Reading the interface of a minibinder for an S-type pyocin protein

The target is a bacterial S-type pyocin domain-containing protein, possibly just one domain of it: MPIPEEKDFRDYILIFSVSNIPAIYVYWSSRQVLDPDSVTGWEKAEKYYDKIRADPSDISTIAKNTGWKESHVARAKDHVFFREHQLGYGKGKGRFDADPEMVNAWERLKKGDFVKSDINLLKHEYFESRFERIFSTDYITAHEAAVKSGRDWKP

The starting binder is a 68-residue miniprotein: QTAKEQFLSIFFFLMDKLKKYLESKADDKNSEDLKEKIQDAIDDILDELEKNVKEYKAKYGEEAKKPQ

Structure prediction before any mutation:
């Protein structure tokens, strides 16, 4: 009878690897609306920003899900999706470019299926908005302040 | 030169000094408790400077429309 340990070990590794790939993929798929690692994800992001801009209920839903005040969520939403900023680097004034990671985080906040980085997003954008208005700065200066304050967002 | 530039310089100076002080007193410079304390202290700086900016605007520049 051949010794099955070598074959059994490789079979366990293969089965374990195959068994875990579908679960990891389903988890990632269920937490993302857009694929931020694809051109298609970036191309679709602006349309999703338009959907977010048109959503009349996401502010109250996110506030309920996170325990944040509605006024603070509303300010973060305005800052990210509506406000025209002095963008810096010679880009003039405009709304932020659409980012699929922002869409994914906003959708997780709406679903109540958010993680710490999604709360950090709210902290970052709220602080940045306050800073811009208090000191009348461009985006770059306010962003630097938010990051240096420890409110760095990493999706 | 300008009041805006002065307020910005004051904010970044105080933030840098406060972070360095709090980090110098911490046993773990990367703890979540330290990060929260730093954020809270920076919010206090921002709140105080907001008051100063509003007072300045009320006294010297609330009407930002100056004739030539």
């Amino acid at each position: 009878m051949p010794i099955p340990e070598e074959k059994d070990f490789r079979d366990y590794i293969l089965i374990f690897s195959v068994s875990n790939i579908p679960a990891i993929y389903v988890y990632w798929s269920s937490r993302q609306v857009l694929d931020p690692d694809s051109v298609t994800g970036w191309e679709k992001a602006e349309k999703y920003y338009d959907k977010i801009r048109a959503d009349p209920s996401d502010i109250s839903t996110i506030a309920k899900n996170t325990g944040w005040k509605e006024s603070h969520v509303a300010r973060a939403k305005d800052h990210v999706f509506f406000r025209e900023h002095q963008l810096g680097y010679g880009k003039g004034k405009g709304r932020f470019d659409a980012d699929p990671e922002m869409v994914n985080a906003w959708e997780r906040l709406k679903k109540g299926d958010f993680v710490k980085s999604d709360i950090n997003l709210l902290k970052h954008e709220y602080f940045e908005s306050r800073f811009e208005r208090i000191f009348s700065t461009d985006y770059i200066t306010a962003h630097e302040a938010a990051v240096k304050s420890g409110r760095d967002w990493k999706p | 030169q300008t009041a805006k530039e002065q307020f910005l310089s004051i904010f970044f100076f105080l933030m840098d000094k406060l972070k360095k002080y709090l980090e110098s007193k911490a046993d773990d410079k990367n703890s979540e408790d330290l990060k929260e304390k730093i954020q809270d202290a920076i919010d206090d700086i921002l709140d105080e400077l907001e008051k100063n900016v509003k007072e300045y605007k009320a006294k010297y520049g609330e009407e930002a429309k100056k004739p030539q």

The target site is mostly helical. F127, F131, I134 and F135 form a nonpolar patch, accompanied by the positively charged R130, K148 and R151 and by a loop carrying S136 and T137. Two binder helices lie against it.

All structures and outcomes here are computed, not measured. Each trial makes one change to the binder and is compared with the reference, the best design so far.

Is predicted binding tighter or looser after L to I at position 8? Tighter. In the first helix, leucine touches target F131, F135 and T137. Isoleucine loses F131, while binder F11 gains target F127 and binder F12 gains target E144. Branching nearer the backbone may help these neighbours settle. This variant becomes the reference.

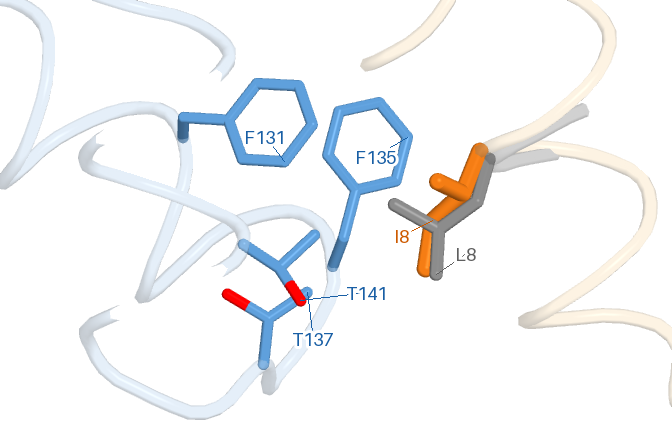
L to I at position 8 near target F131, F135 and T137, with the old side chain gray, the new one orange and target residues blue. Dashes in these pictures mark polar contacts in a single prediction; the text goes by what most predictions agree on, which may be fewer bonds.

Which word fits modelled binding after D to G at position 43, stronger or weaker? Much weaker. This aspartate in the second helix forms a salt bridge with target R151, and with glycine the binder has no reliable placement. Glycine removes the charge and tends to loosen helices, and either could matter.

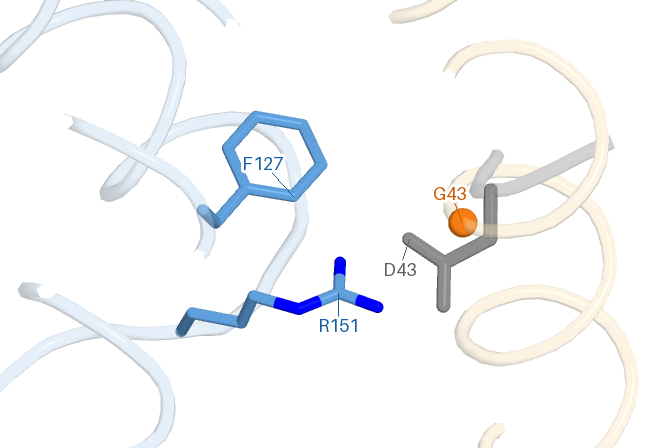
D to G at position 43, near target F127 and R151.

Does L to W at position 46 leave predicted binding increased, decreased or unchanged? Greatly decreased. From the second helix, leucine nestles among target F127, R130, I134 and F135. The variant yields no trustworthy complex, perhaps because tryptophan is too large for that hollow.

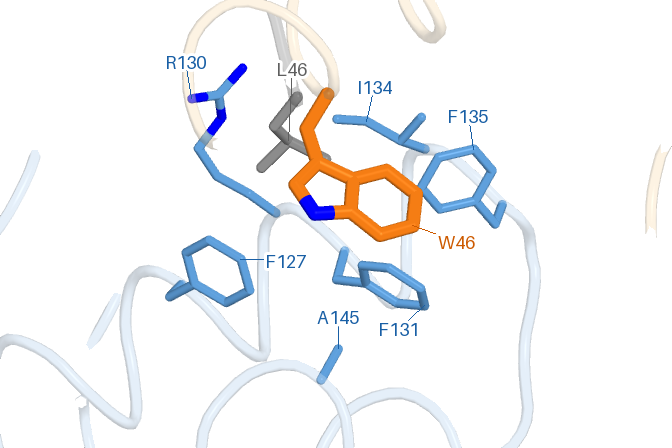
L to W at position 46, overlaid on the reference pose among target F127, R130, I134 and F135.

Should we expect tighter or looser binding after K to Y at position 4? Far looser. In the first helix, lysine rests against target F135 and S136 and hydrogen-bonds to the latter's backbone. With tyrosine the docking is uncertain, and one possibility is that a rigid ring finds no room here.

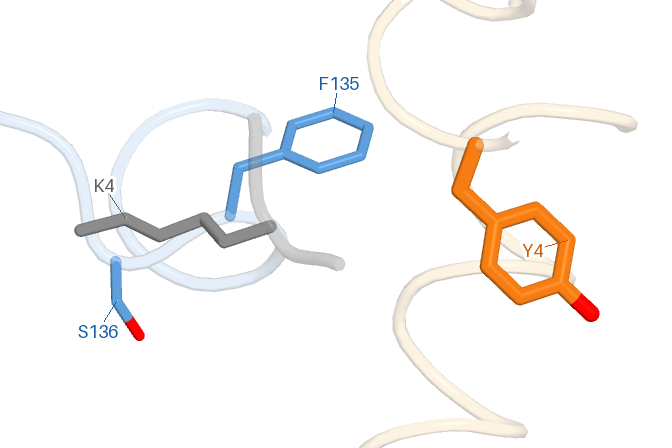
K to Y at position 4, overlaid on the reference pose beside target F135 and S136.

Is computed binding stronger or weaker with D to G at position 47? Much weaker. The aspartate links the second helix to target R130 through a salt bridge, and no dependable arrangement emerges without it. As at position 43, lost charge and a floppier helix are both plausible causes.

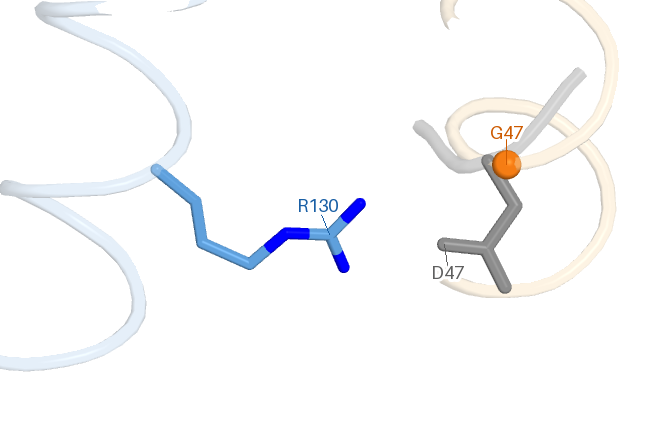
D to G at position 47, overlaid on the reference pose beside target R130.

How would you classify predicted binding after V to A at position 53: increased, decreased or unchanged? Sharply decreased. This valine in the second helix leans on target F135, and the alanine variant cannot be placed with confidence. A lone methyl group probably covers too little of the ring.

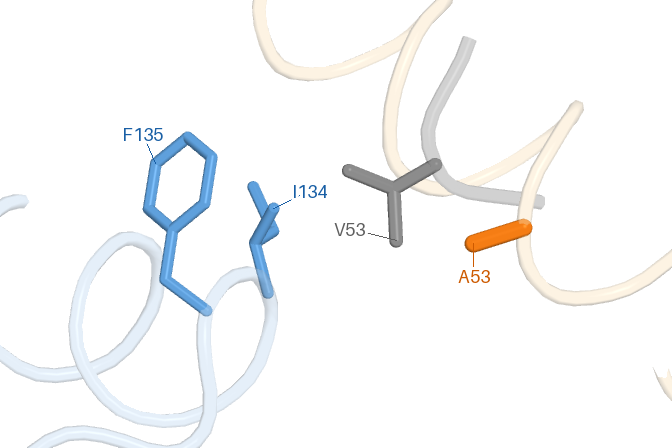
V to A at position 53, overlaid on the reference pose near target I134 and F135.

Does modelled binding become tighter or looser after L to V at position 49? Looser. Both side chains reach target F135 from the second helix, but binder I8 now loses target T137, and binder F12 loses target E144 and K148. The shorter valine may keep its contact at the expense of the first helix's fit.

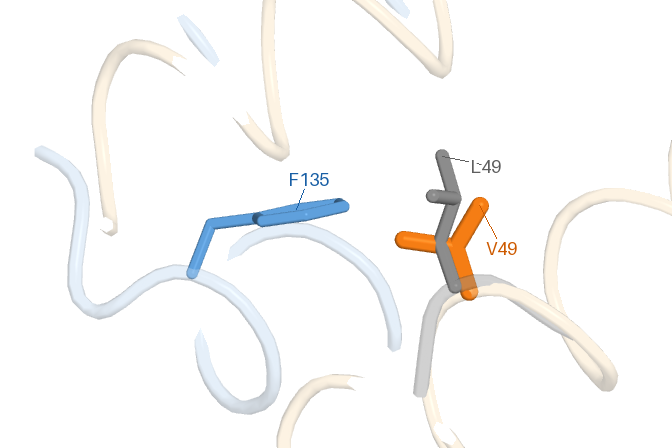
L to V at position 49, beside target F135.

Stronger or weaker: what is the prediction for L to K at position 46? Far weaker, with no credible docking. Lysine would bring a charge into leucine's nonpolar seat among target F127, I134 and F135, where the positive target R130 would probably repel it.

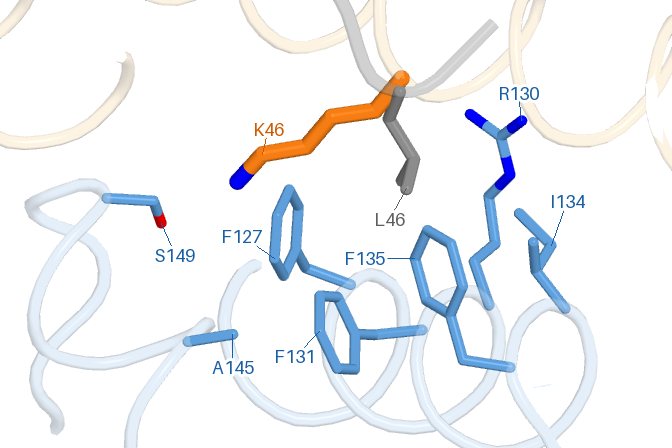
L to K at position 46, overlaid on the reference pose among target F127, R130, I134 and F135.

Is computed binding increased, decreased or unchanged by Q to I at position 39? Greatly decreased. This glutamine in the second helix hydrogen-bonds to the backbone of target G150 and lies against target R151, which also bonds to its backbone. Isoleucine's side chain cannot hydrogen-bond, which may explain why the variant finds no convincing position.

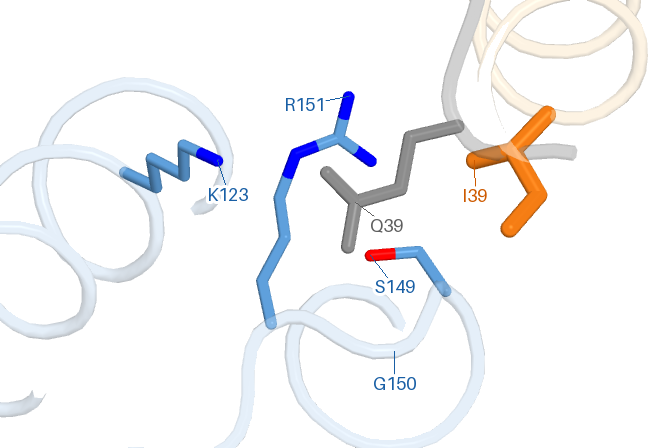
Q to I at position 39, overlaid on the reference pose near target S149, G150 and R151.

Is the predicted grip tighter or looser after K to F at position 65? Tighter. Lysine, in a binder loop, makes no lasting contact with the target, whereas phenylalanine meets target F135. The added ring probably extends the nonpolar cover over that residue. This change joins I8 in the new reference.

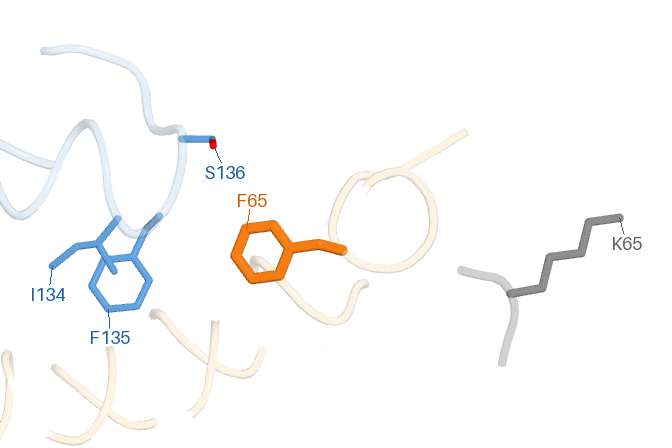
K to F at position 65 near target I134, F135 and S136, with the old binder overlaid on the new pose.

Would you expect stronger or weaker binding from L to R at position 49? Much weaker, and the modelled placement is unreliable. Leucine offers target F135 a compact, oily surface, for which a long, charged arginine seems a poor substitute.

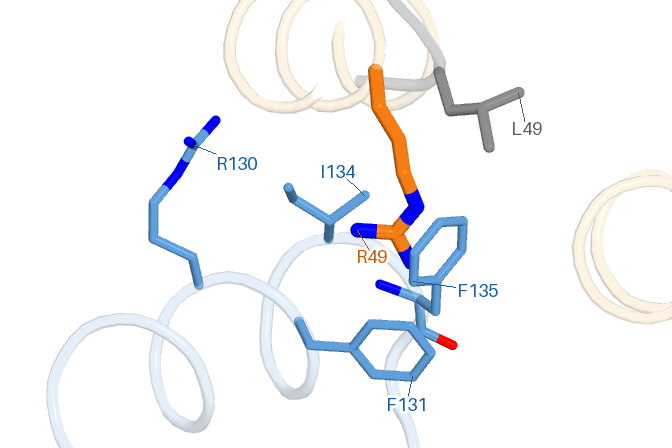
L to R at position 49, overlaid on the reference pose near target R130, I134 and F135.

Does M to Y at position 15 increase predicted binding, decrease it or leave it unchanged? It decreases it greatly. In the first helix, methionine touches target K148 and S149. Tyrosine keeps both and adds a hydrogen bond to the K148 backbone, but the binder shifts. Binder K19 loses its own bond to that backbone, and binder I8 and F12 leave target T137 and E144, respectively. Accommodating the ring apparently costs more than the new bond repays.

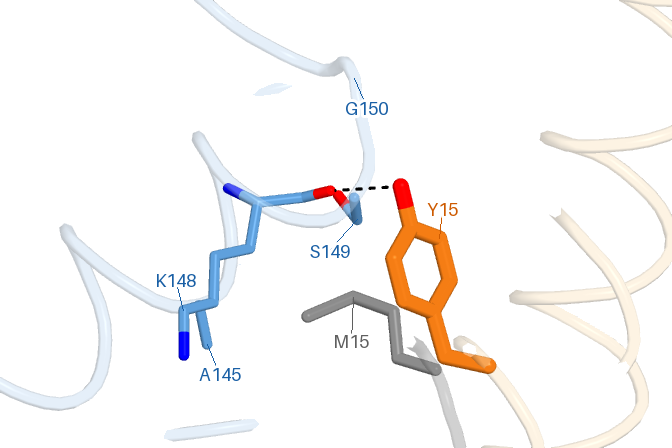
M to Y at position 15, near target A145, K148 and S149.

Is modelled binding tighter or looser after M to S at position 15? Neither, really. Serine gives up methionine's contacts with target K148 and S149, and binder K19 again loses its hydrogen bond. These interactions therefore look dispensable, pointing to bulk as tyrosine's problem. The reference keeps methionine.

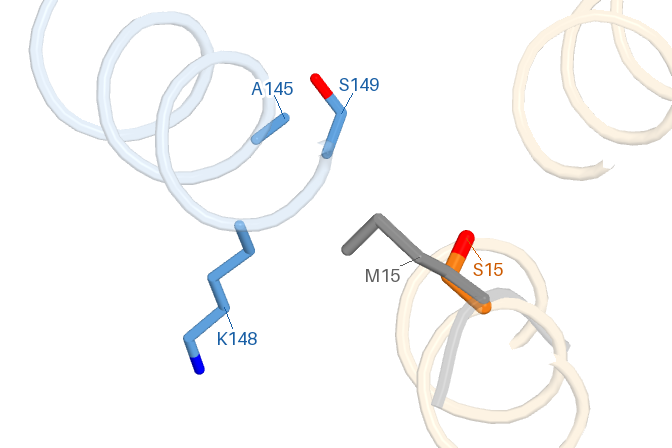
M to S at position 15, near target A145, K148 and S149.

Which describes computed binding after F to W at position 11, stronger or weaker? Far weaker. In the first helix, tryptophan keeps phenylalanine's contacts with target F127 and F131 and adds A145 and S149. Binder Q39 and V53 gain interactions too. However, binder F12 leaves target F131, binder K4 stops resting on target S136, and binder K19 loses its hydrogen bond. The larger ring may disturb its neighbours, though these mixed contacts do not explain so large a drop.

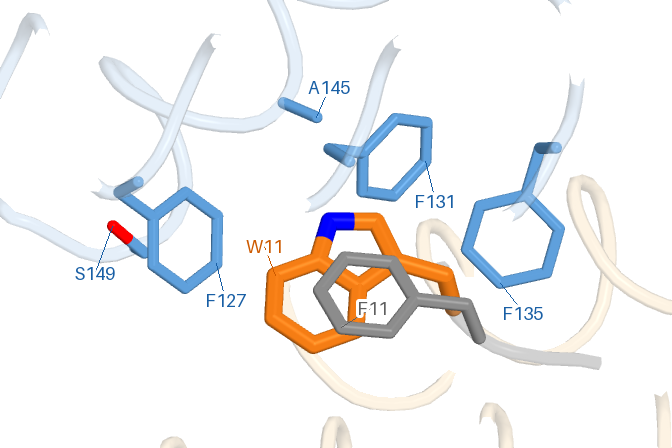
F to W at position 11, among target F127, F131, A145 and S149.

Increased, decreased or unchanged: where does L to F at position 46 leave predicted binding? Greatly decreased. Phenylalanine retains target F127, R130 and I134 but trades F135 for Y126. The binder shifts, gaining some contacts while its first helix loses others at target S136, T137 and E144. This hollow seems to need leucine's shape as well as its oiliness.

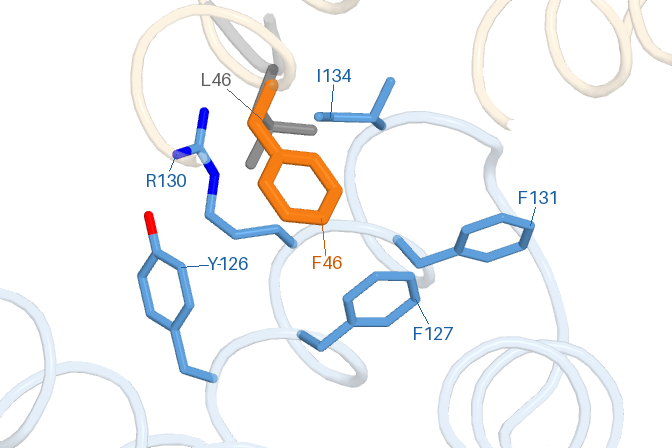
L to F at position 46 near target Y126, F127, R130 and I134, with the old binder overlaid on the new pose.

Is binding expected to be tighter or looser after E to I at position 50? Far looser. From the second helix, glutamate forms a salt bridge with target R130 and touches target I134. Isoleucine keeps only the I134 contact, which binder L46 now loses. Binder V53 and F65 gain interactions, but these apparently cannot replace the charge pairing.

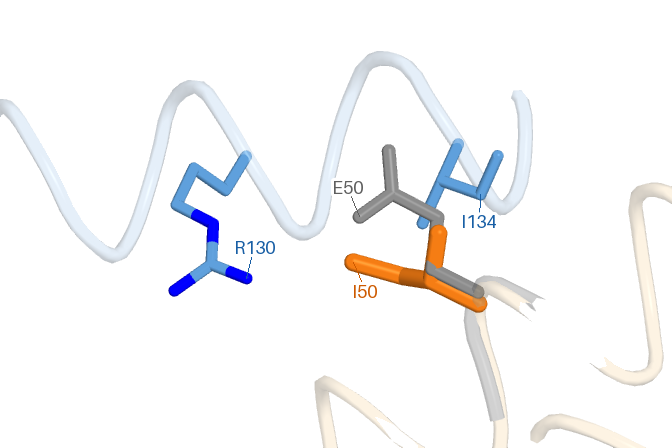
E to I at position 50, beside target R130 and I134.

Does K to A at position 4 make predicted binding stronger or weaker? Stronger. Alanine only grazes target F135 and gives up lysine's hydrogen bond to the target S136 backbone, but binder K66 now bonds there instead. Binder I8 also trades target T137 for F131. A small residue may let nearby parts of the binder settle, consistent with tyrosine faring poorly. The change is kept.

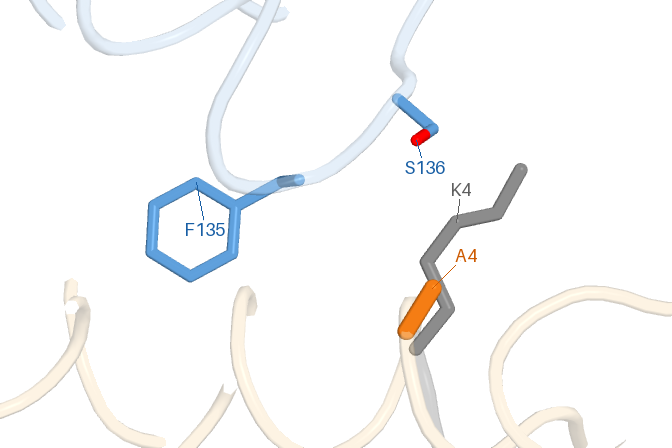
K to A at position 4, beside target F135 and S136.

The best design combines L to I at position 8, K to F at position 65 and K to A at position 4. It has a confidently modelled interface and is predicted to bind far better than the start: QTAAEQFISIFFFLMDKLKKYLESKADDKNSEDLKEKIQDAIDDILDELEKNVKEYKAKYGEEAFKPQ

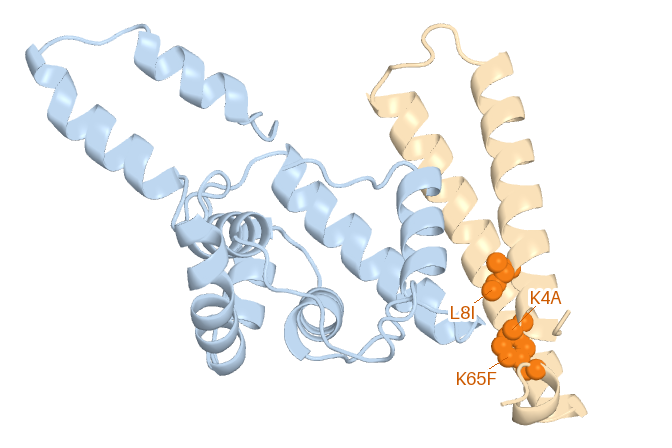
The final complex, with the target pale blue, the binder pale orange and side chains that differ from the start as orange spheres.

The predictions favor a closely fitted nonpolar core. Binder F7, I8, L46, L49, V53 and F65 surround target F135, while binder F11 covers target F127 and F131. On the polar side, they favor acidic residues at binder positions 47 and 50 for target R130, another at 43 for target R151, and glutamine at 39 for the target G150 backbone.

Small side chains are favored at binder position 4 and tolerated at 15, and tyrosine is best avoided at both. The predictions also argue against a larger ring at 11, aromatic rings at 46, positive charge at 46 or 49, shorter side chains at 49 or 53, and swapping the arginine-facing acids for glycine or a nonpolar residue.